Side-chain changes in an antibody Fv modelled against a bacterial ASCH domain-containing protein

Target, the ASCH domain-containing protein: MTACGWRALSIIQPWTWCIAHGFKTVENRNWKPGNPGLRFRGDVLLHAGQKFDRDDYDWIAETFPNIPLPLPHEFERGGIIGRARIVDVVREMDSPWFFGPIGLVMADASPLPFQPCKGALGFFNPGEAARPFASPIPAHLAQGRLL

Starting Fv: VH: EVQLVQSGAEVKKPGASVKVSCKASGYDITDHRMYWVRQAPGQGLEWIGEIILDYDIINFNEKFKSRATLTVDTSTSTAYLELSSLRSEDTAVYYCARFFNLDYWGQGTLVTVSS VL: DIQMTQSPSSLSASVGDRVTITCKASQNIARALAWFQQKPGKAPKGLIRSANILESGVPSRFSGSGSGTDFTLTISSLQPEDFATYYCQQLLFPSYTFGQGTKVEIK

A model of the two together, with the target as the first chain:
């Protein structure tokens, strides 16, 4: 019996792909100071939303031509495509990927096999969609923590 | 085809607020970023801020962060810039513009702040 | 904050001349640089995005180059309608700074 579930975060493509493949190390949000998500640190599943932003795709392709972006139609949508670890939350960052006003700083990003999953606002429990992936902490410890 | 049409010139007293509108037509206003720029008489261009509906992101130039508000009314396809606590230095032409294609600008709105 | 410095601040040239305007960023902005043309009493018009990509409808006599910190707008054969002020803008980091402008006068 799995004692702990993953948390997941929904991100609009192509940014989800850029994080999962280690090119983008920060996720931008406009969360209010009291949002409990601002205190979250730890492992997170990267969920690609249903939307694909073509303006942002073109901007990335034109600004960073060495990034091997998939073709627009090849981007996976509506599911988990990777994982990362949130290590900090910042209001400024010297990164071309930081637009603000706040940034969730990501480390240890890696792609995962696509797993269909509904998204939600903020951090959410992906439920059954997380089952193919290893638990982020040992099962007996995860029961008391929520990660 | 794509047009950004702004509200008319405004004259304001110091300490007042102004709200400039920018009506988008020829595209879905939610599909593209909207940003705001101003130009004081005889001066260069100054970026004020941006609103990105799909990301729920609003960013400002730090200079304006405490006094500026950006909103969009999707039912009327209209973006708004509100600037409060006006000073004479805020006299400028205010422009809305669409990112990423940088050739779509509003016609400008002159805001004059005078005693 | 990223500073954008244009050179020259103004210039005069004859029709047919090759005109070069430079823009220097205080730190690396990759290719995230746009050029605008503004005529008196008008809104700015985008000429070039991403350092070297012409916007639709822009005459081929306009070209852009550069990456990192040093960028150039070139007008290969100046025309009378090119009388205007030209601005660069960095689009990588918020505050999205404009250069101070370069006024181009014909003759």
């Amino acid at each position: 019996m799995t004692a702990c579930g993953w948390r997941a975060l929904s991100i609009i493509q192509p940014w989800t792909w850029c994080i999962a493949h280690g090119f983008k190390t920060v996720e931008n949000r406009n969360w209010k100071p009291g949002n409990p998500g601002l205190r979250f640190r730890g492992d997170v599943l990267l969920h690609a939303g249903q939307k694909f932003d073509r303006d942002d795709y073109d901007w990335i392709a034109e600004t960073f031509p060495n990034i091997p972006l998939p073709l627009p139609h090849e981007f996976e949508r509506g599911g988990i495509i990777g994982r990362a670890r949130i290590v900090d939350v910042v209001r400024e960052m010297d990164s071309p990927w930081f637009f603000g006003p706040i940034g969730l700083v990501m480390a240890d990003a890696s792609p995962l096999p696509f797993q269909p999953c509904k998204g939600a606002l903020g951090f959410f429990n992906p439920g059954e969609a997380a089952r193919p992936f290893a638990s982020p902490i040992p099962a007996h410890l995860a029961q008391g923590r929520l990660l | 085809e794509v047009q950004l049409v702004q509200s008319g010139a405004e004259v304001k007293k110091p300490g007042a607020s102004v709200k400039v509108s920018c009506k988008a037509s020829g595209y879905d206003i939610t599909d593209h970023r909207m940003y705001w720029v101003r130009q004081a008489p005889g001066q260069g261009l100054e970026w004020i801020g941006e609103i990105i509906l799909d990301y729920d992101i609003i960013n400002f130039n730090e200079k304006f962060k405490s006094r500026a508000t950006l909103t969009v009314d999707t039912s009327t396809s209209t973006a708004y810039l509100e600037l409060s606590s006006l000073r004479s230095e805020d006299t400028a032409v205010y422009y809305c513009a669409r990112f990423f294609n940088l050739d779509y600008w509003g016609q400008g709105t002159l805001v004059t702040v005078s005693s | 904050d990223i500073q954008m410095t244009q050179s020259p601040s103004s210039l005069s040239a004859s029709v047919g001349d090759r005109v070069t305007i430079t823009c220097k960023a205080s730190q690396n902005i990759a290719r995230a640089l746009a050029w605008f043309q503004q005529k008196p009493g008008k809104a700015p018009k985008g000429l070039i995005r991403s350092a070297n990509i012409l916007e639709s409808g822009v005459p081929s006599r306009f070209s852009g180059s550069g990456s990192g910190t040093d960028f150039t707008l070139t007008i290969s054969s100046l025309q009378p309608e090119d009388f205007a002020t030209y601005y660069c803008q960095q689009l990588l980091f918020p505050s999205y700074t404009f250069g101070q402008g370069t006024k181009v006068e014909i003759k």

The site comprised helical residues W15, D55, D56, D58, W59, E62 and T63, together with loop residues including I12, N30, K51, D53, F64, P65, D94 to P96 and F98 to P101. It thus combined acidic groups with aromatic and proline surfaces. All structures and binding effects described here were computed, and none was measured in a laboratory.

Antibody residues carry H: for the heavy chain or L: for the light, with sequential numbering along each chain; unprefixed residues belong to the target. Each round was made from, and compared with, the best design so far, called the template.

Round 1 tested H:I57Q + L:A30I + L:R31H. H:I57 in CDR-H2 had rested on N28, while in CDR-L1, L:A30 met F64 and L:R31 lay against T63 and P65. With these changes, the binder was predicted to grip the target far worse. No reliable pose emerged, so the loss could not be traced to particular contacts.

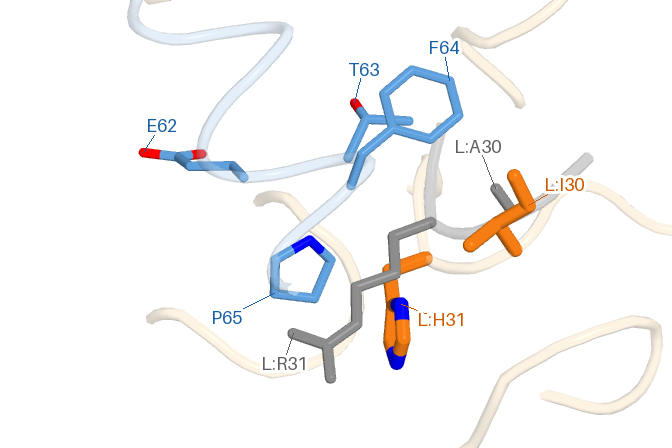
L:R31H and L:A30I beside E62, T63, F64 and P65, with old side chains in gray, new ones in orange and target residues in blue. Each close-up shows one of several predicted models, with close polar atoms joined by dashes; the description keeps to bonds found in a majority of the models.

Round 2 introduced H:H32K + H:R33Y + H:N59Y. In CDR-H1, H:H32 had hydrogen-bonded to D55 and H:R33 had formed a salt bridge with D56; H:N59 in CDR-H2 bonded to the F99 backbone. Predicted recognition of the target was far poorer, and the variant's placement was uncertain. Replacing three polar partners at once, including a charge complementary to D56, may have been responsible.

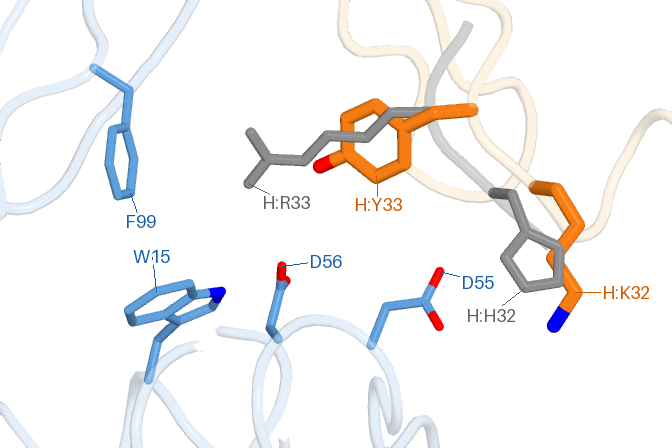
H:R33Y and H:H32K, overlaid on the template's pose, with W15, D55, D56 and F99.

Round 3 combined H:I57S + H:F99I + L:R31Q. These replaced the side chains lying on N28, on W59 (from CDR-H3), and on T63 and P65, respectively. The computed affinity declined sharply, again without a dependable pose. Losing the aromatic ring against W59 was one possible cause.

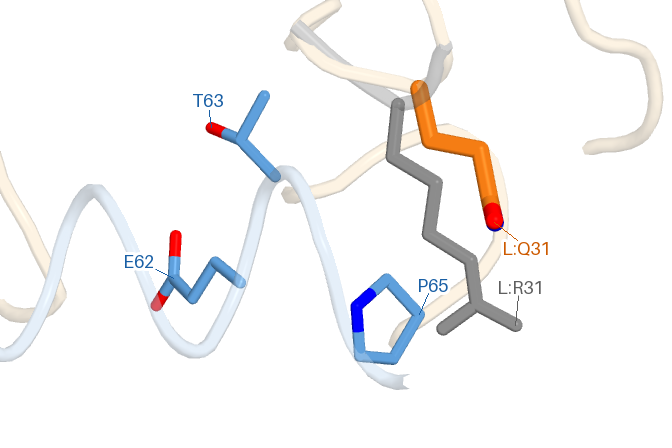
L:R31Q with E62, T63 and P65.

Round 4 made H:I58V + H:F100S + L:R49M. H:I58 had only grazed N30 and P101, whereas H:F100 in CDR-H3 covered D55, D58, W59 and E62, and framework residue L:R49 paired with E62. The binder was expected to grip far worse and could not be placed with confidence. Serine is too small to cover that helical face and methionine cannot form a salt bridge, so either change could have contributed.

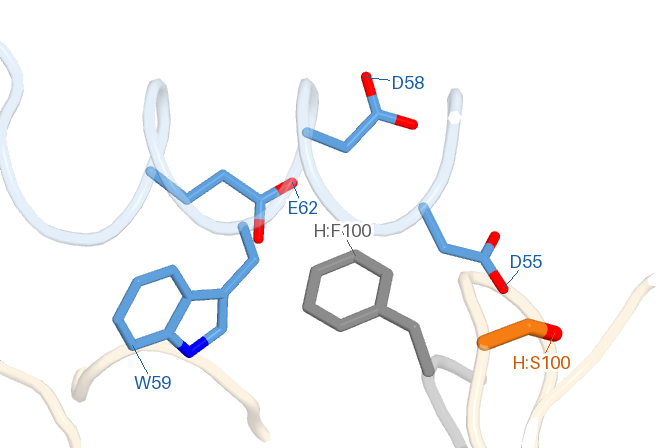
H:F100S, overlaid on the template's pose, with D55, D58, W59 and E62.

Round 5 tested H:F99L + L:A32S + L:F93G. H:F99 had contacted W59, L:A32 had scarcely reached W59 and T63, and L:F93 in CDR-L3 had rested on S95 and P96. Modelled recognition was much poorer, with no trustworthy pose. The removal of two aromatic packing surfaces offered a plausible explanation.

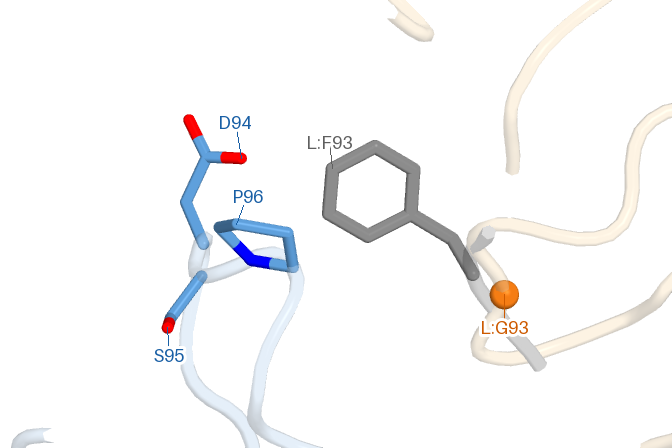
L:F93G, overlaid on the template's pose, with D94, S95 and P96.

Round 6 made the single change L:R49K at the salt bridge to E62. The predicted affinity declined. Lysine kept the bridge, H:I57 gained contact with F99, and L:R31 gained a hydrogen bond to the E62 backbone, so the contacts did not explain the loss. Arginine's broader guanidinium group may simply have fitted the glutamate better.

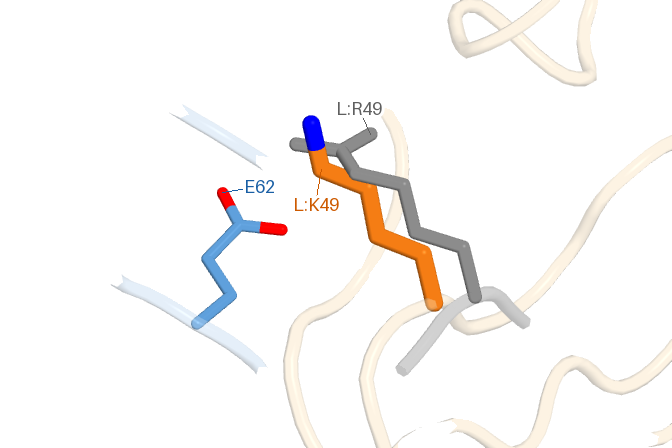
L:R49K beside E62.

Round 7 introduced H:Y55E + H:D56E + L:F93A. In CDR-H2, H:Y55 had packed against I12, W15 and D53 and hydrogen-bonded to W15, D53 and D56, while H:D56 made a backbone hydrogen bond with N30. L:F93 had covered S95 and P96. The modelled grip was far worse. H:E55 kept the bond to W15 but brought negative charge close to D53 and D56, H:E56 kept the N30 bond, and L:A93 merely brushed F98. The salt bridge from H:D54 to K51 also disappeared. Repulsion and lost packing probably outweighed small gains at D55 and W59.

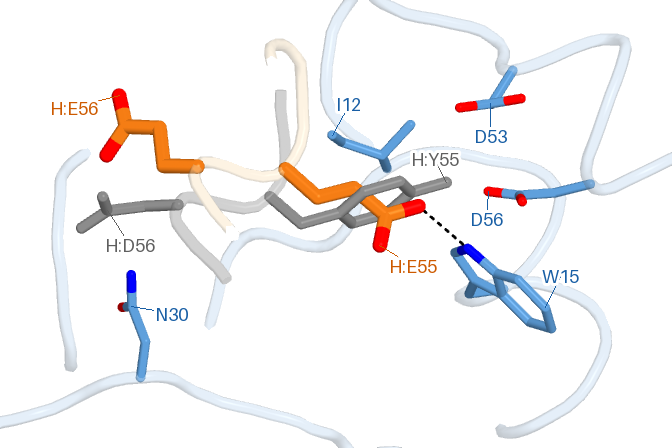
H:Y55E and H:D56E with I12, W15, N30, D53 and D56.

Round 8 combined H:Y55W + L:L91P + L:L92R. Besides the tyrosine at I12, W15, D53 and D56, this replaced two CDR-L3 leucines: L:L91, which hardly touched W59, and L:L92, which lay on W59 and P96. Recognition was predicted to be far poorer, and no convincing pose was found. Loss of the tyrosine hydroxyl, a proline-distorted loop or charge on a nonpolar patch might each have mattered.

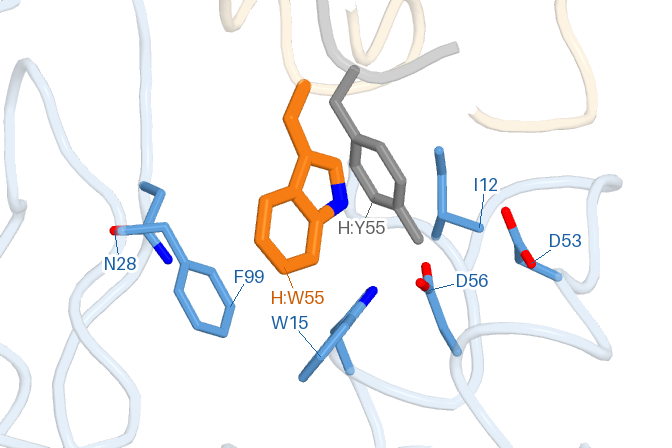
H:Y55W with I12, W15, N28, D53, D56 and F99.

Round 9 tested L:A30Y alone, where alanine had touched F64. The computed affinity improved, and this variant became the template. Tyrosine reached both F64 and P96, although L:R31 lost contact with T63. The larger ring probably helped by spanning two nonpolar surfaces that a methyl group could not bridge.

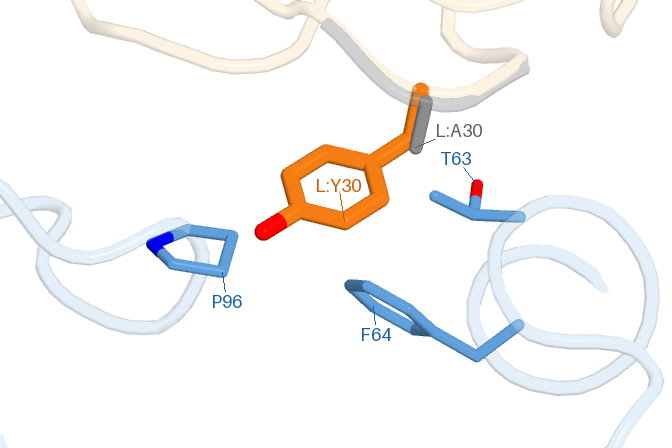
L:A30Y with T63, F64 and P96.

Round 10 made H:D56N + H:N59G + L:A32P. H:D56 and H:N59 had hydrogen-bonded to N30 and F99, respectively, and L:A32 had sat at the fringe of W59 and T63. The binder was predicted to grip worse. Proline packed against both its neighbours on the target and L:R31 gained contacts, but the two hydrogen bonds vanished, H:Y55 let go of D53 and H:D54 no longer packed against K51. Loosening of CDR-H2 apparently outweighed the light-chain gains.

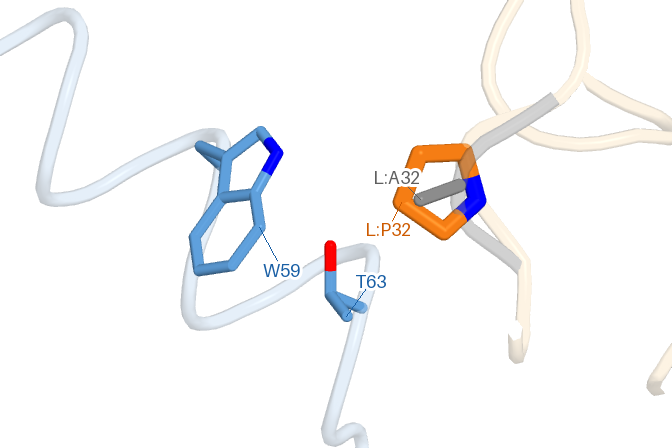
L:A32P with W59 and T63.

Round 11 introduced H:I52R + H:D54M + H:F100Y. In CDR-H2, H:I52 had made no lasting contact, and H:D54 had formed a salt bridge with K51 while, in the starting design, lying near the like-charged D53. H:F100 had covered D55, D58, W59 and E62. Predicted recognition was better, and all three changes entered the template. H:R52 packed against F99, H:M54 settled on I12 and D53, and H:Y100 kept the ring's contacts while adding a hydrogen bond to E62. Contacts also grew at D55, N30 and P101, though H:Y55 lost its bond to D56. Added packing, the new hydroxyl and less acid near D53 could all have helped, but none was tested alone.

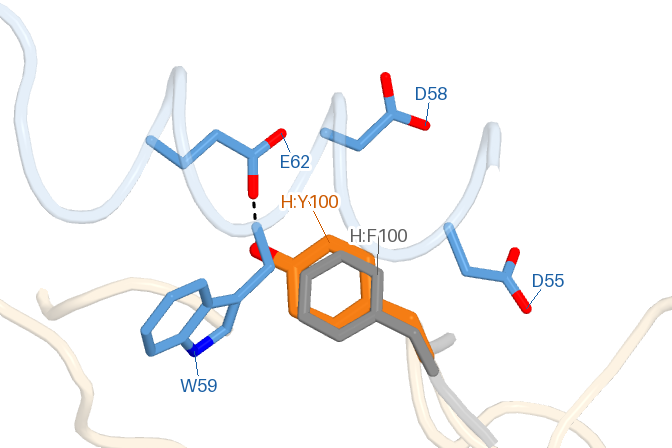
H:F100Y with D55, D58, W59 and E62.

Round 12 tested L:Y30E + L:F93Y + L:S95N. L:Y30 had spanned F64 and P96, L:F93 had rested on S95 and P96, and L:S95 in CDR-L3 had no stable partner. The expected affinity held about steady, and the template was retained. L:E30 touched T63 and F64 but not P96, L:Y93 preserved its packing and added a hydrogen bond to D94, and L:N95 stayed unengaged. The new bond may have offset a loss at L:30, or that position may tolerate other side chains larger than alanine.

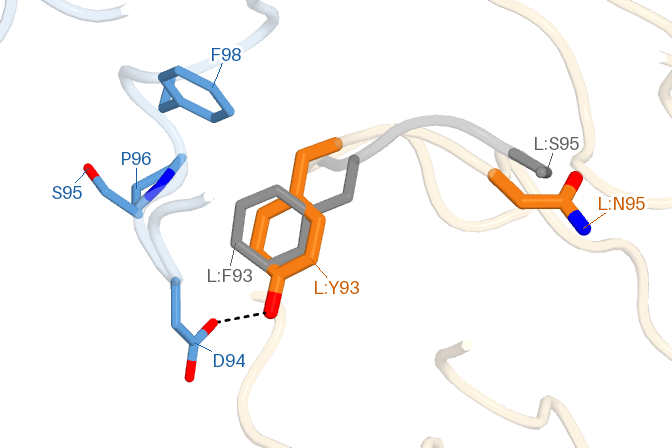
L:F93Y and L:S95N with D94, S95, P96 and F98.

Round 13 combined H:R52K + H:Y55R + L:L91F. H:R52 had lain on F99, H:Y55 had engaged I12, W15 and D53, and L:L91 by now made a backbone hydrogen bond with W59. The computed grip was worse. H:K52 formed salt bridges with D53 and D56, H:R55 touched W15 and paired with D56 but approached the positive K24, and L:F91 kept the backbone bond. H:D56 lost its bonds to N30, and H:I57 left P101. The new ion pairs seemingly could not repay the lost packing and hydrogen bonds.

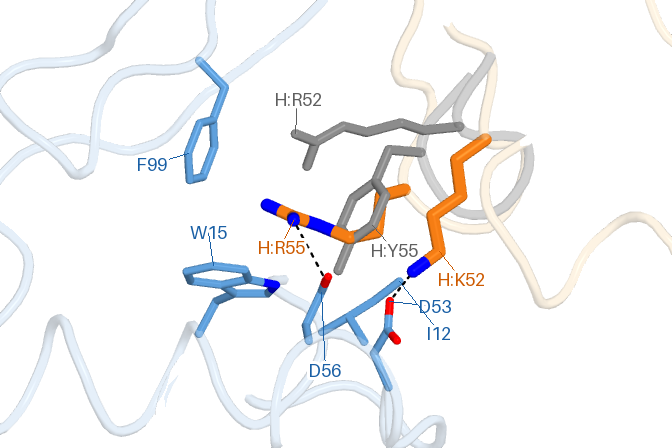
H:Y55R and H:R52K with I12, W15, D53, D56 and F99.

Round 14 made H:D56I + H:Y100N + L:L91A. H:D56 had bonded to N30 through both backbone and side chain, H:Y100 had covered the helix from D55 to E62, and L:L91 had bonded to W59. Modelled recognition was poorer. H:I56 kept only the backbone bond, H:N100 reached only D55, L:A91 scarcely met W59, and H:I57 left P101. Reduced coverage of the helix was a likely contributor.

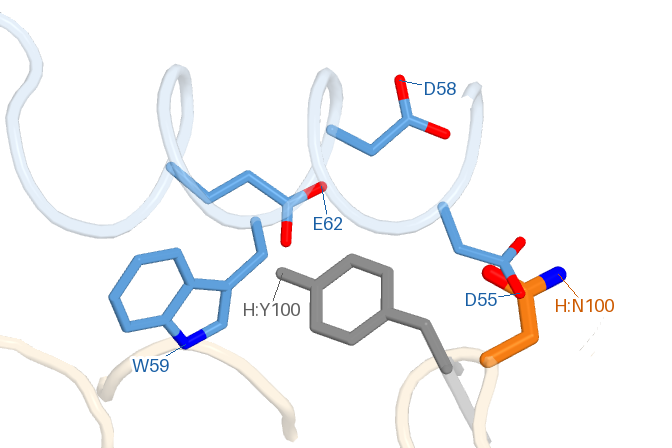
H:Y100N with D55, D58, W59 and E62.

The best design overall was that of round 11, carrying L:A30Y + H:I52R + H:D54M + H:F100Y. It was predicted to bind far better than the starting Fv, with a confidently modelled interface.

Final Fv: VH: EVQLVQSGAEVKKPGASVKVSCKASGYDITDHRMYWVRQAPGQGLEWIGEIRLMYDIINFNEKFKSRATLTVDTSTSTAYLELSSLRSEDTAVYYCARFYNLDYWGQGTLVTVSS VL: DIQMTQSPSSLSASVGDRVTITCKASQNIYRALAWFQQKPGKAPKGLIRSANILESGVPSRFSGSGSGTDFTLTISSLQPEDFATYYCQQLLFPSYTFGQGTKVEIK

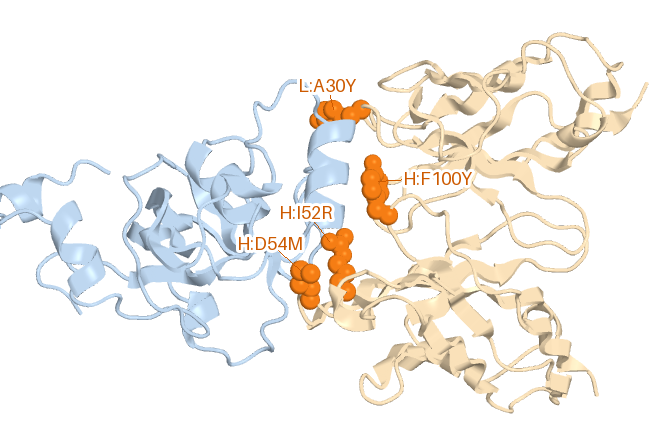
The whole final complex, with the target in pale blue, the binder in pale orange and side chains that differ from the start as orange spheres.

The predictions favored aromatic rings across this target: tyrosine at H:55 against I12, W15 and D53, tyrosine at H:100 along the D55 to E62 helix, phenylalanine or tyrosine at L:93 on S95 and P96, and tyrosine at L:30 over F64 and P96, although glutamate there was tolerated alongside other changes. They also favored arginine at H:33 for D56 and at L:49 for E62, hydrogen-bonding residues at H:32, H:56 and H:59, and, as a set with H:Y100, arginine at H:52 and methionine at H:54. Disfavored designs put acid near D53 and D56, shrank the rings at H:100 or L:93, replaced H:F99 or H:Y55, or used lysine at L:49. Apart from the single changes at L:30 and L:49, these preferences were inferred from combined changes, and they suggested that extra salt bridges were no substitute for close packing.